# Antibody Fv design against the rice NLP3 PB1 domain

The target is the PB1 domain of protein NLP3 from Oryza sativa subsp. japonica.

Target sequence: TVTIKASFKEDIVRFRFPCSGSVTALKDEVAKRLRMDVGMFDIKYLDDDHEWVKLACNADLEECMEISGSHVIRLLVSDV

Starting Fv, with VH and VL each numbered sequentially: VH: QVQLVQSGAEVKKPGASVKVSCKASGYTFTKQTIHWVRQAPGQGLEWMGRIRALRGTTKYAPRLQDRVTMTRDTSTSTVYMELSSLRSEDTAVYYCARRAYGSGSYFDVWGQGTTVTVSS VL: DVVMTQSPLSLPVTLGQPASISCKSSQSLVDDDGDNWLNWFQQRPGQSPRRLIYKASNRASGVPDRFSGSGSGTDFTLKISRVEAEDVGVYYCMQNLKVPLTFGQGTRLEIK

This is the structural model for those sequences.
């Protein structure tokens, strides 16, 4: 598992997430924790260049996981 | 044992291109990012860019982005840096250095350096 | 680009005495979690750079404990508590918070 730190405006939530999880599962958990509707937000992750990079598909999530390893994955959540 | 081994020294004329290789071993090739840093004679270090080994995605220093290209070959665990339209100020030692994914530290392993001399 | 300024650029030191090198950045190197993305490298004559310190104060594996890093924000210091002959070389700070990654000019440490 990895630790997810997701930020939406002033709100920050942290949770553990399976390393084998899907983008769909990730978006579902983010939606639950931030009390938002799935499909009404976009997610970016903070990469190793400290840039916010779109996280839209399982390939994006795989790269995100590989870059982060067992460290905290930082997500920026934005309204669509 | 993690190693980065670079290709040998090059002598080039102005206007030519040079391609330097950096072969990685001792670690999963696709779980790291390879950066290139150069050092002109008697000068400091200048970051040129990086390539993520997994998908080959690149980021280049803005001053060099129109002349530098980085590629990788996963079958040989090798990264290449090509610099085109060479000028005398490109004379330098070129280093590759890596960041392992999941690491909070950068450049724990450096290649031995490749001297590129640009002279007319 | 983040400009990194080292001082002094030349540092003659007597064996066994302490040495201190300053590095200042044009922008804060602190991320949202309070980590300082500042590194120190040592380059001996004719060799590749060697990592000494990462995240401002963490000593890299295999680096002697006479090396220490401190500082936060824009002001950082590398200290060598007792300089040894093997410490001769050029020391560079580097920031890795923002692309392009940038280095200080280097500080040449020599034995008097």
């Amino acid at each position: 598992t990895v630790t997810i730190k997701a930020s939406f405006k002033e709100d920050i939530v942290r949770f553990r997430f399976p390393c084998s999880g899907s983008v769909t599962a990730l978006k579902d958990e983010v939606a639950k924790r931030l009390r938002m509707d799935v499909g009404m937000f976009d997610i970016k992750y903070l990469d190793d260049d400290h840039e916010w990079v779109k996280l839209a598909c399982n390939a994006d999530l795989e790269e995100c996981m590989e870059i982060s390893g067992s460290h905290v994955i930082r997500l920026l959540v934005s309204d669509v | 044992q993690v190693q980065l081994v670079q290709s040998g020294a090059e002598v080039k004329k102005p206007g030519a291109s040079v391609k330097v290789s950096c072969k990685a071993s001792g670690y999963t090739f696709t779980k790291q990012t390879i950066h290139w840093v150069r050092q002109a004679p008697g000068q400091g270090l200048e970051w040129m860019g990086r390539i993520r080994a997994l998908r080959g995605t690149t980021k280049y220093a803005p001053r060099l982005q129109d002349r530098v290209t980085m590629t990788r070959d996963t079958s040989t665990s090798t990264v290449y840096m090509e610099l085109s339209s060479l000028r005398s100020e490109d004379t330098a030692v070129y280093y590759c250095a890596r960041r392992a994914y999941g690491s909070g530290s950068y450049f724990d392993v450096w290649g031995q350096g490749t001297t590129v001399t640009v002279s007319s | 680009d983040v400009v990194m300024t080292q001082s002094p650029l030349s540092l003659p030191v007597t064996l066994g005495q302490p040495a201190s090198i300053s590095c200042k950045s044009s922008q804060s190197l602190v991320d949202d979690d309070g980590d300082n993305w500042l590194n120190w490298f040592q380059q001996r004559p004719g060799q590749s750079p060697r990592r000494l310190i990462y995240k401002a104060s963490n000593r890299a594996s295999g680096v002697p404990d006479r090396f220490s890093g401190s500082g936060s924000g824009t002001d950082f210091t590398l200290k060598i508590s007792r300089v040894e002959a093997e410490d001769v070389g050029v020391y560079y700070c580097m920031q890795n918070l923002k692309v392009p990654l940038t280095f200080g000019q280097g500080t040449r440490l020599e034995i008097k």

All structures, and every gain, loss or neutral effect described here, are computed estimates rather than measurements.

## 1. VH Lys31 to Tyr, Arg55 to Asn, Thr57 to His and Ser103 to Leu

In the starting Fv, the first reference, VH Lys31 rests against target Glu66, while VH Arg55 forms salt bridges with target Asp60 and Glu63 and hydrogen-bonds to the Ala59 backbone. VH Thr57 grazes target Glu63, and VH Ser103 has no stable contact.

The mutant is predicted to be deleterious. Its complex cannot be modelled reliably, so the responsible change is unknown.

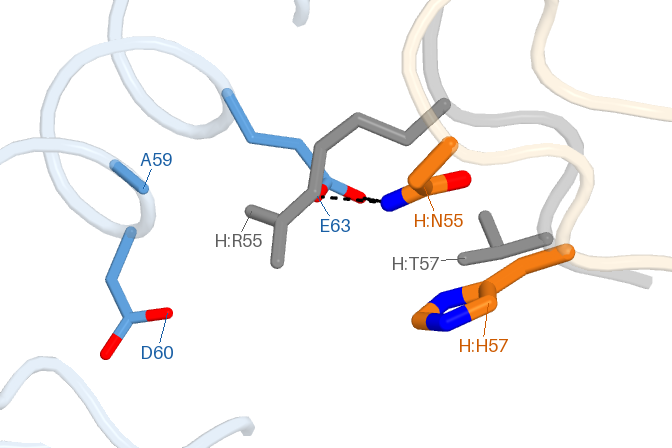
VH Arg55 to Asn and Thr57 to His near target Ala59, Asp60 and Glu63, with old side chains gray, new ones orange and target residues blue. The close-ups each come from a single predicted structure, whose polar contacts are dashed; the text follows the consensus of the predictions, so the two can differ.

## 2. VH Tyr101 to Ile

VH Tyr101 lies against target Glu66 and Ile67. Isoleucine is predicted to be neutral, and the reference stands. It only brushes target Glu66 and Gly69, and VH Gly102 loses its backbone hydrogen bond to target Ile67, so some loosening here appears tolerable.

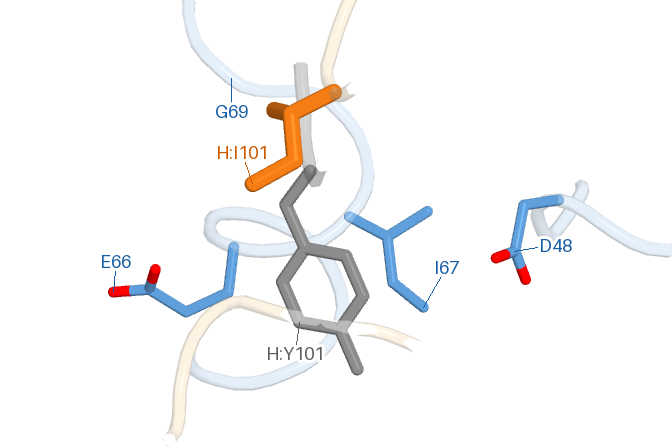
VH Tyr101 to Ile, with target Asp48, Glu66, Ile67 and Gly69.

## 3. VH Arg99 to His and Tyr106 to Asn

Both residues engage target Asp48, the arginine by a salt bridge and the tyrosine by a hydrogen bond to its backbone. The predicted effect is neutral, and neither change is kept. VH His99 hydrogen-bonds to target Asp48, perhaps standing in for the salt bridge, while VH Asn106 makes no lasting contact.

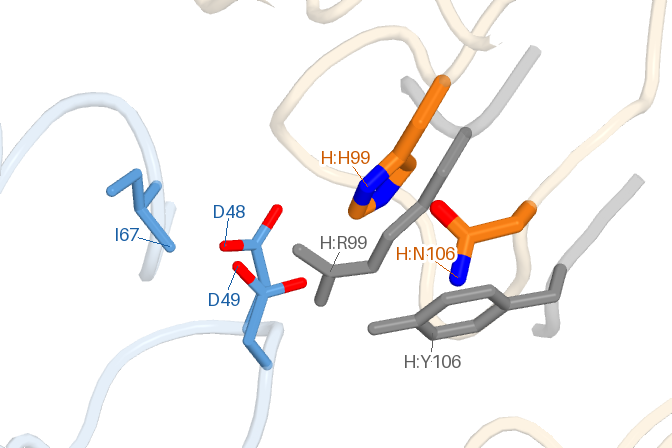
VH Arg99 to His and Tyr106 to Asn, with target Asp48, Asp49 and Ile67.

## 4. VH Leu54 to Phe and Gly104 to Asp

VH Leu54 in CDR-H2 touches target Glu63, and VH Gly104 in CDR-H3 has no consistent partner. This pair is predicted to be strongly beneficial and becomes the reference.

VH Phe54 spreads across target Glu62, Glu63 and Glu66, while VH Asp104 just reaches target His71. The larger ring plausibly covers more of the methylene groups of these helical glutamates, but neither change is tested alone.

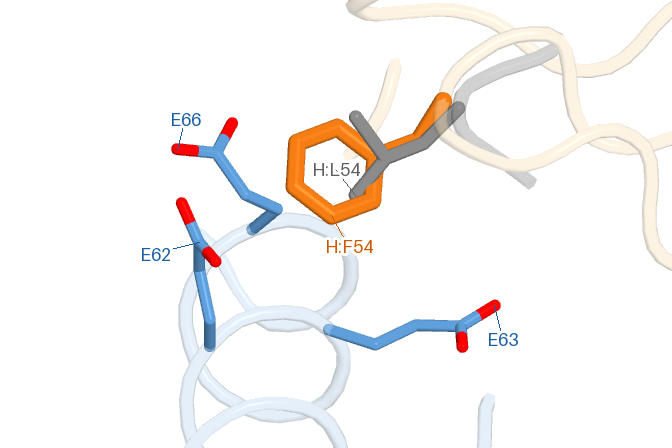
VH Leu54 to Phe, with target Glu62, Glu63 and Glu66.

## 5. VH Gly102 to Tyr

The backbone of VH Gly102 hydrogen-bonds to target His71 and to the backbone of target Ile67. Tyrosine is predicted to be strongly deleterious and is discarded. It leans on target His71, but both hydrogen bonds disappear and CDR-H2 salt bridges rearrange. This close backbone approach probably leaves little room for a side chain.

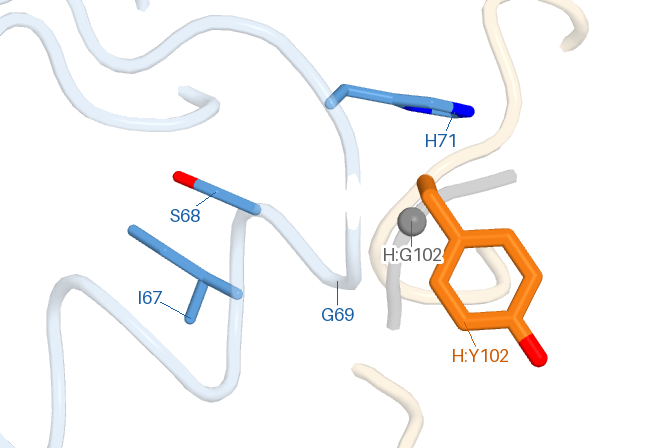
VH Gly102 to Tyr, with target Ile67, Ser68, Gly69 and His71.

## 6. VH Ser103 to Thr; VL Asp33 to Arg and Val99 to Leu

VH Ser103 has no stable contact, VL Asp33 forms a salt bridge with target Arg74, and VL Val99 sits against target Asp49. Together the changes are predicted to be beneficial, and all enter the reference.

VH Thr103 still lacks a partner, and VL Leu99 keeps the contact with target Asp49. VL Arg33 only skims target Arg74, but neighbouring VL Asp32 takes over the salt bridge. That handover may make the charge reversal tolerable, though it does not explain the gain.

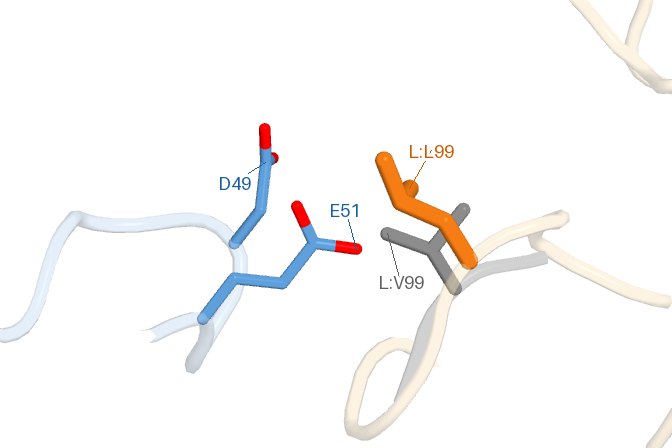
VL Val99 to Leu, with target Asp49 and Glu51.

## 7. VH Ala100 to Leu

VH Ala100 in CDR-H3 makes no regular contact with the target. The prediction for leucine is neutral, leaving the reference unchanged. The longer side chain finds no partner either, which probably accounts for the lack of effect.

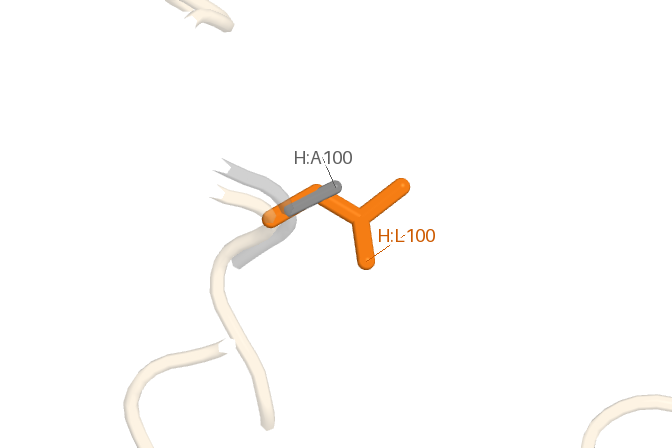
VH Ala100 to Leu, with no target residue near enough to draw.

## 8. VH Thr57 to His

In the current reference, VH Thr57 rests on target Glu63 and hydrogen-bonds to it. Histidine is predicted to be neutral and is not kept. It hardly reaches target Glu63, and VH Arg52 loses its salt bridge there. VH Arg55 switches from target Glu62 to Asp60 and Glu63, which may compensate.

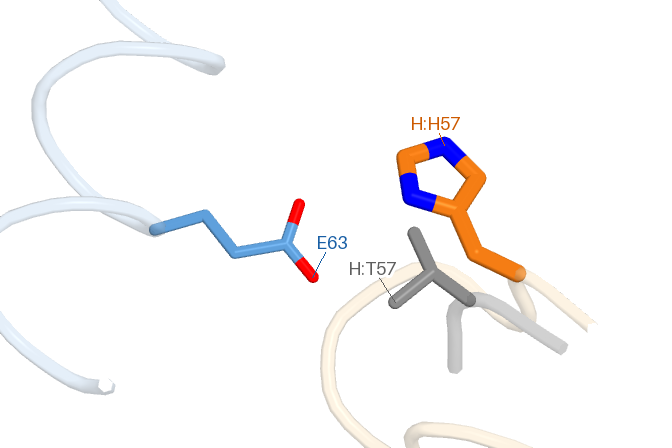
VH Thr57 to His, with target Glu63.

## 9. VH Tyr101 to Arg, Asp104 to Leu and Tyr106 to Arg; VL Arg33 to Tyr

VH Tyr101 covers target Glu66 and Ile67, and VH Tyr106 bonds to the target Asp48 backbone. VH Asp104 and VL Arg33 lightly touch target His71 and Arg74, respectively. A strongly deleterious effect is predicted, so the reference holds.

The Fv shifts on the target. VH Arg106 adds a salt bridge to target Asp49, VH Leu104 meets target Ser68 and His71, and VL Tyr33 lies against target Arg74. However, VH Arg101 has no stable contact, and VH Arg52 lets go of target Glu63 and Ile67. These losses along the helix may outweigh the new contacts.

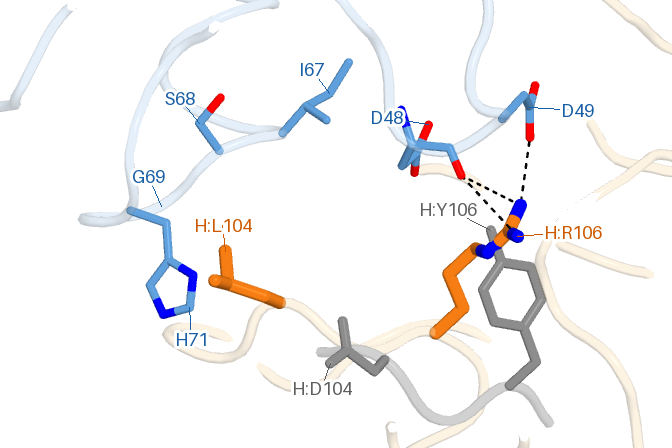
VH Tyr106 to Arg and Asp104 to Leu, with target Asp48, Asp49, Ser68 and His71 among the residues drawn.

## 10. VH Thr57 to Trp and Gly102 to Val; VL Arg33 to Asp

VH Thr57 hydrogen-bonds to target Glu63, VH Gly102 pairs with the target Ile67 backbone, and VL Arg33 grazes target Arg74. The combination is predicted to be strongly deleterious and is dropped.

VH Trp57 touches target Glu63 without a hydrogen bond, VH Val102 disengages, and VL Asp33 takes target Arg74 back from VL Asp32. Losing the glycine is a likely cause given mutant 5, although the other changes may contribute.

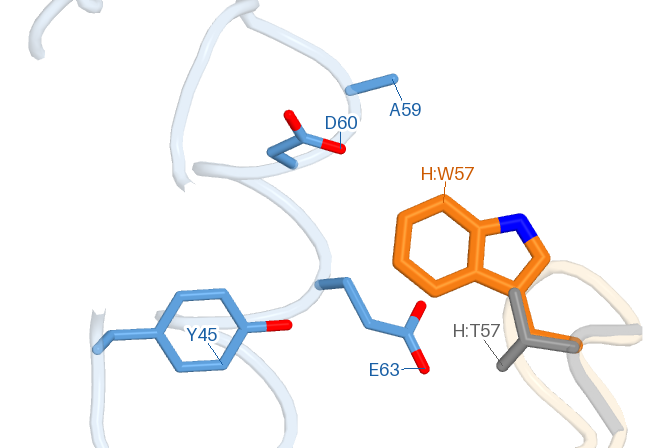
VH Thr57 to Trp, with target Tyr45, Ala59, Asp60 and Glu63.

## 11. VH Gln32 to Asp, Phe54 to Leu and Thr103 to Ser; VL Leu99 to Val

VH Phe54 spans target Glu62, Glu63 and Glu66, and VL Leu99 contacts target Asp49. VH Gln32 and Thr103 have no steady partners.

This mutant is predicted to be strongly deleterious and is set aside. No dependable model of its complex emerges. Removing the ring and adding negative charge to a binder facing an acidic surface are both possible causes.

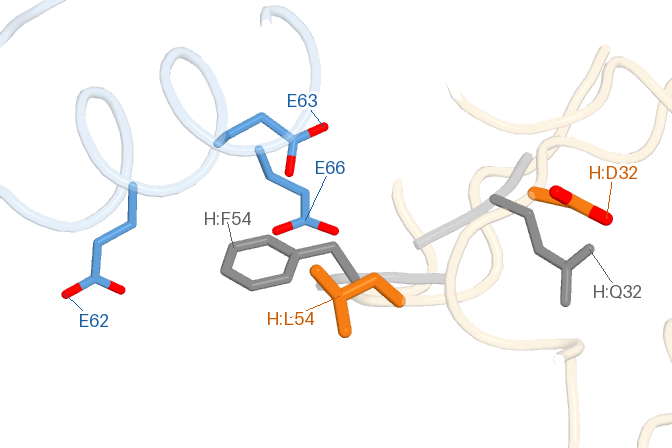
VH Phe54 to Leu and Gln32 to Asp, with target Glu62, Glu63 and Glu66.

## 12. VH Asp104 to Gly; VL Arg33 to Asp

VH Asp104 and VL Arg33 make only marginal contact with target His71 and Arg74, respectively. Restoring both starting residues is predicted to be strongly deleterious, and the reference is retained.

VL Asp33 regains its salt bridge to target Arg74, and VH Gly104 has no stable contact. VH Arg52 loses target Glu63 and Ile67, and VH Phe54 loses target Glu66. At least one of the replaced residues seems to matter more than its contacts suggest, perhaps by positioning the loops.

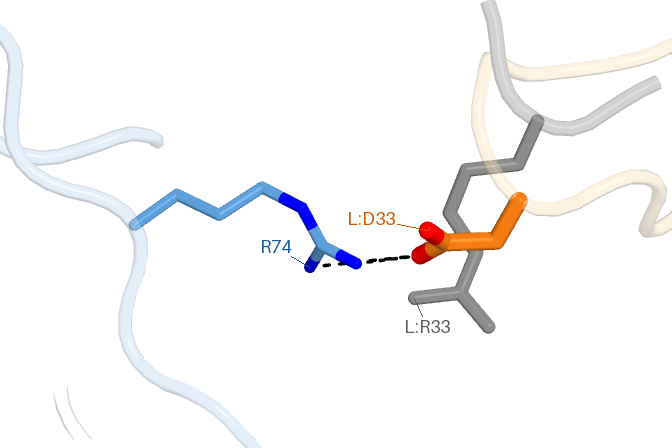
VL Arg33 to Asp, with target Arg74.

## 13. VH Gln32 to Ala and Ala100 to Leu; VL Asp35 to Asn and Leu101 to His

None of these residues consistently touches the target. The set is predicted to be slightly beneficial and becomes the reference.

Only VL His101 reaches the target, brushing Asp49. Elsewhere, VH Lys31 settles against target Glu66, and VH Arg99 gains a hydrogen bond to the target Asp48 backbone. The benefit may be indirect and cannot be assigned to one change.

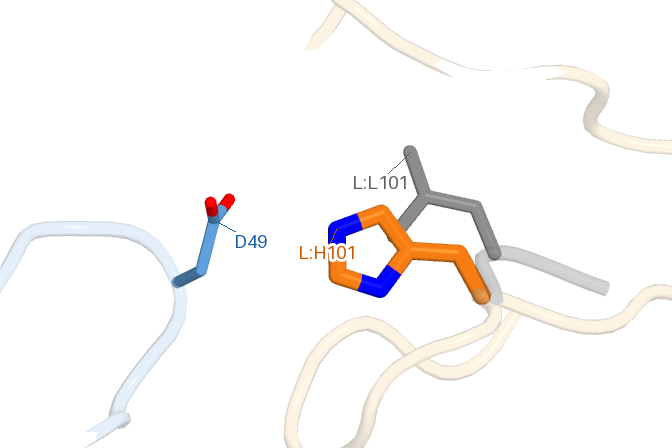
VL Leu101 to His, with target Asp49.

## 14. VL Leu29 to Val

VL Leu29 in CDR-L1 has no persistent target contact. Shortening it is predicted to be neutral, so leucine stays. Valine also lacks a partner, and contacts gained and lost elsewhere may cancel out.

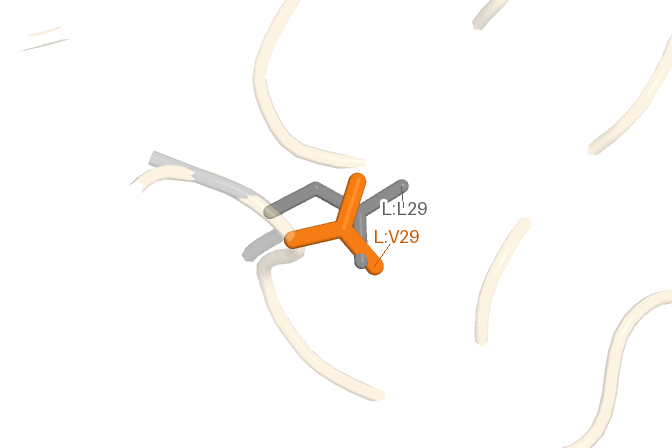
VL Leu29 to Val, with no target residue close enough to show.

## 15. VH Arg99 to Gln

VH Arg99 presses against target Asp48, forming a salt bridge and a hydrogen bond to its backbone. A slightly beneficial effect is predicted for glutamine, which joins the reference. It keeps only a hydrogen bond to target Asp48. As in mutant 3, a polar partner seems sufficient, but the contacts do not explain the improvement.

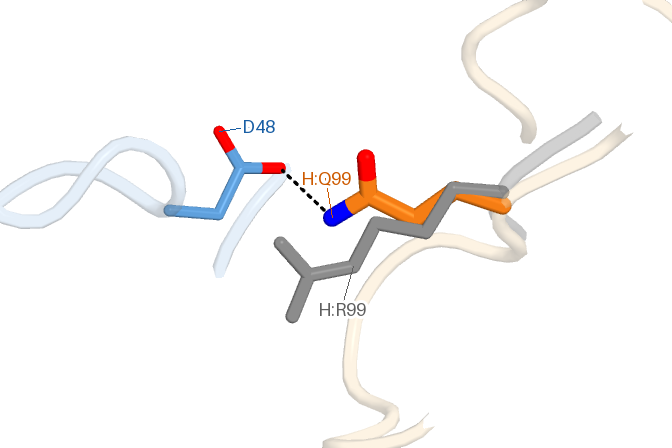
VH Arg99 to Gln, with target Asp48.

## 16. VH Lys31 to Arg and Thr57 to Ser

VH Lys31 forms a salt bridge with target Glu66, and VH Thr57 hydrogen-bonds to target Glu63, each also packing against its partner. The changes are predicted to be neutral and are not adopted. Both new residues lose the packing but preserve the polar interaction, which is probably enough.

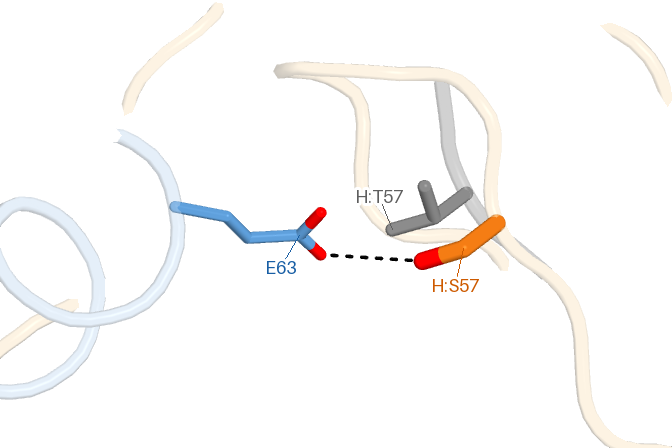
VH Thr57 to Ser, with target Glu63.

## The final design and what the target favors

The best design overall is mutant 15: VH: QVQLVQSGAEVKKPGASVKVSCKASGYTFTKATIHWVRQAPGQGLEWMGRIRAFRGTTKYAPRLQDRVTMTRDTSTSTVYMELSSLRSEDTAVYYCARQLYGTDSYFDVWGQGTTVTVSS VL: DVVMTQSPLSLPVTLGQPASISCKSSQSLVDDRGNNWLNWFQQRPGQSPRRLIYKASNRASGVPDRFSGSGSGTDFTLKISRVEAEDVGVYYCMQNLKLPHTFGQGTRLEIK

It carries the changes from mutants 4, 6, 13 and 15. Together they are predicted to be strongly beneficial relative to the start, and the interface is modelled with confidence.

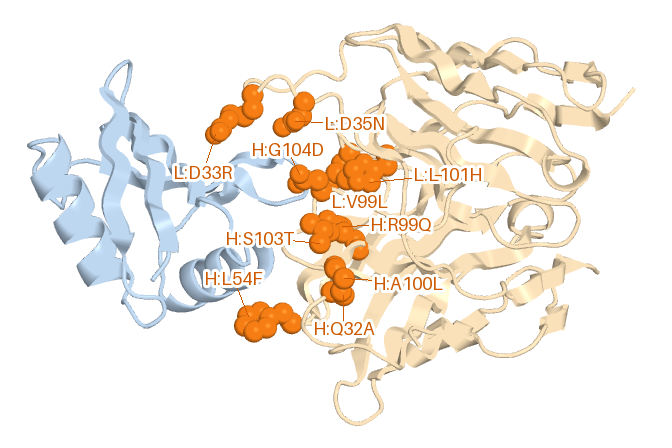
The whole final complex, with the target pale blue, the binder pale orange and side chains that differ from the start as orange spheres.

The predictions favor basic and polar side chains around the target's acidic stretch from Asp47 to Glu51. VH Arg50, Arg52 and Lys59 supply the salt bridges, while at VH position 99 uncharged glutamine is slightly preferred to arginine. VL Trp37, Asn96 and Leu97 hold target His50, and VL Asp32 pairs with target Arg74. Of these positions, only VH 99 is varied, so the others' roles rest on modelled contacts alone.

Along the target helix, the models favor aromatic VH Phe54 over the glutamates and glycine at VH position 102 beside target Ile67. VH Phe54 arrives with VH Asp104, and VL Arg33 with VH Thr103 and VL Leu99, so each group is best kept together. There is latitude for lysine or arginine at VH 31, threonine, serine or histidine at VH 57, and tyrosine or isoleucine at VH 101.

The predictions argue against a bulky or branched side chain at VH 102, against reverting VH Asp104 and VL Arg33 together, and against combinations that add a salt bridge while loosening the hold of VH Arg52 and Phe54 on the helix.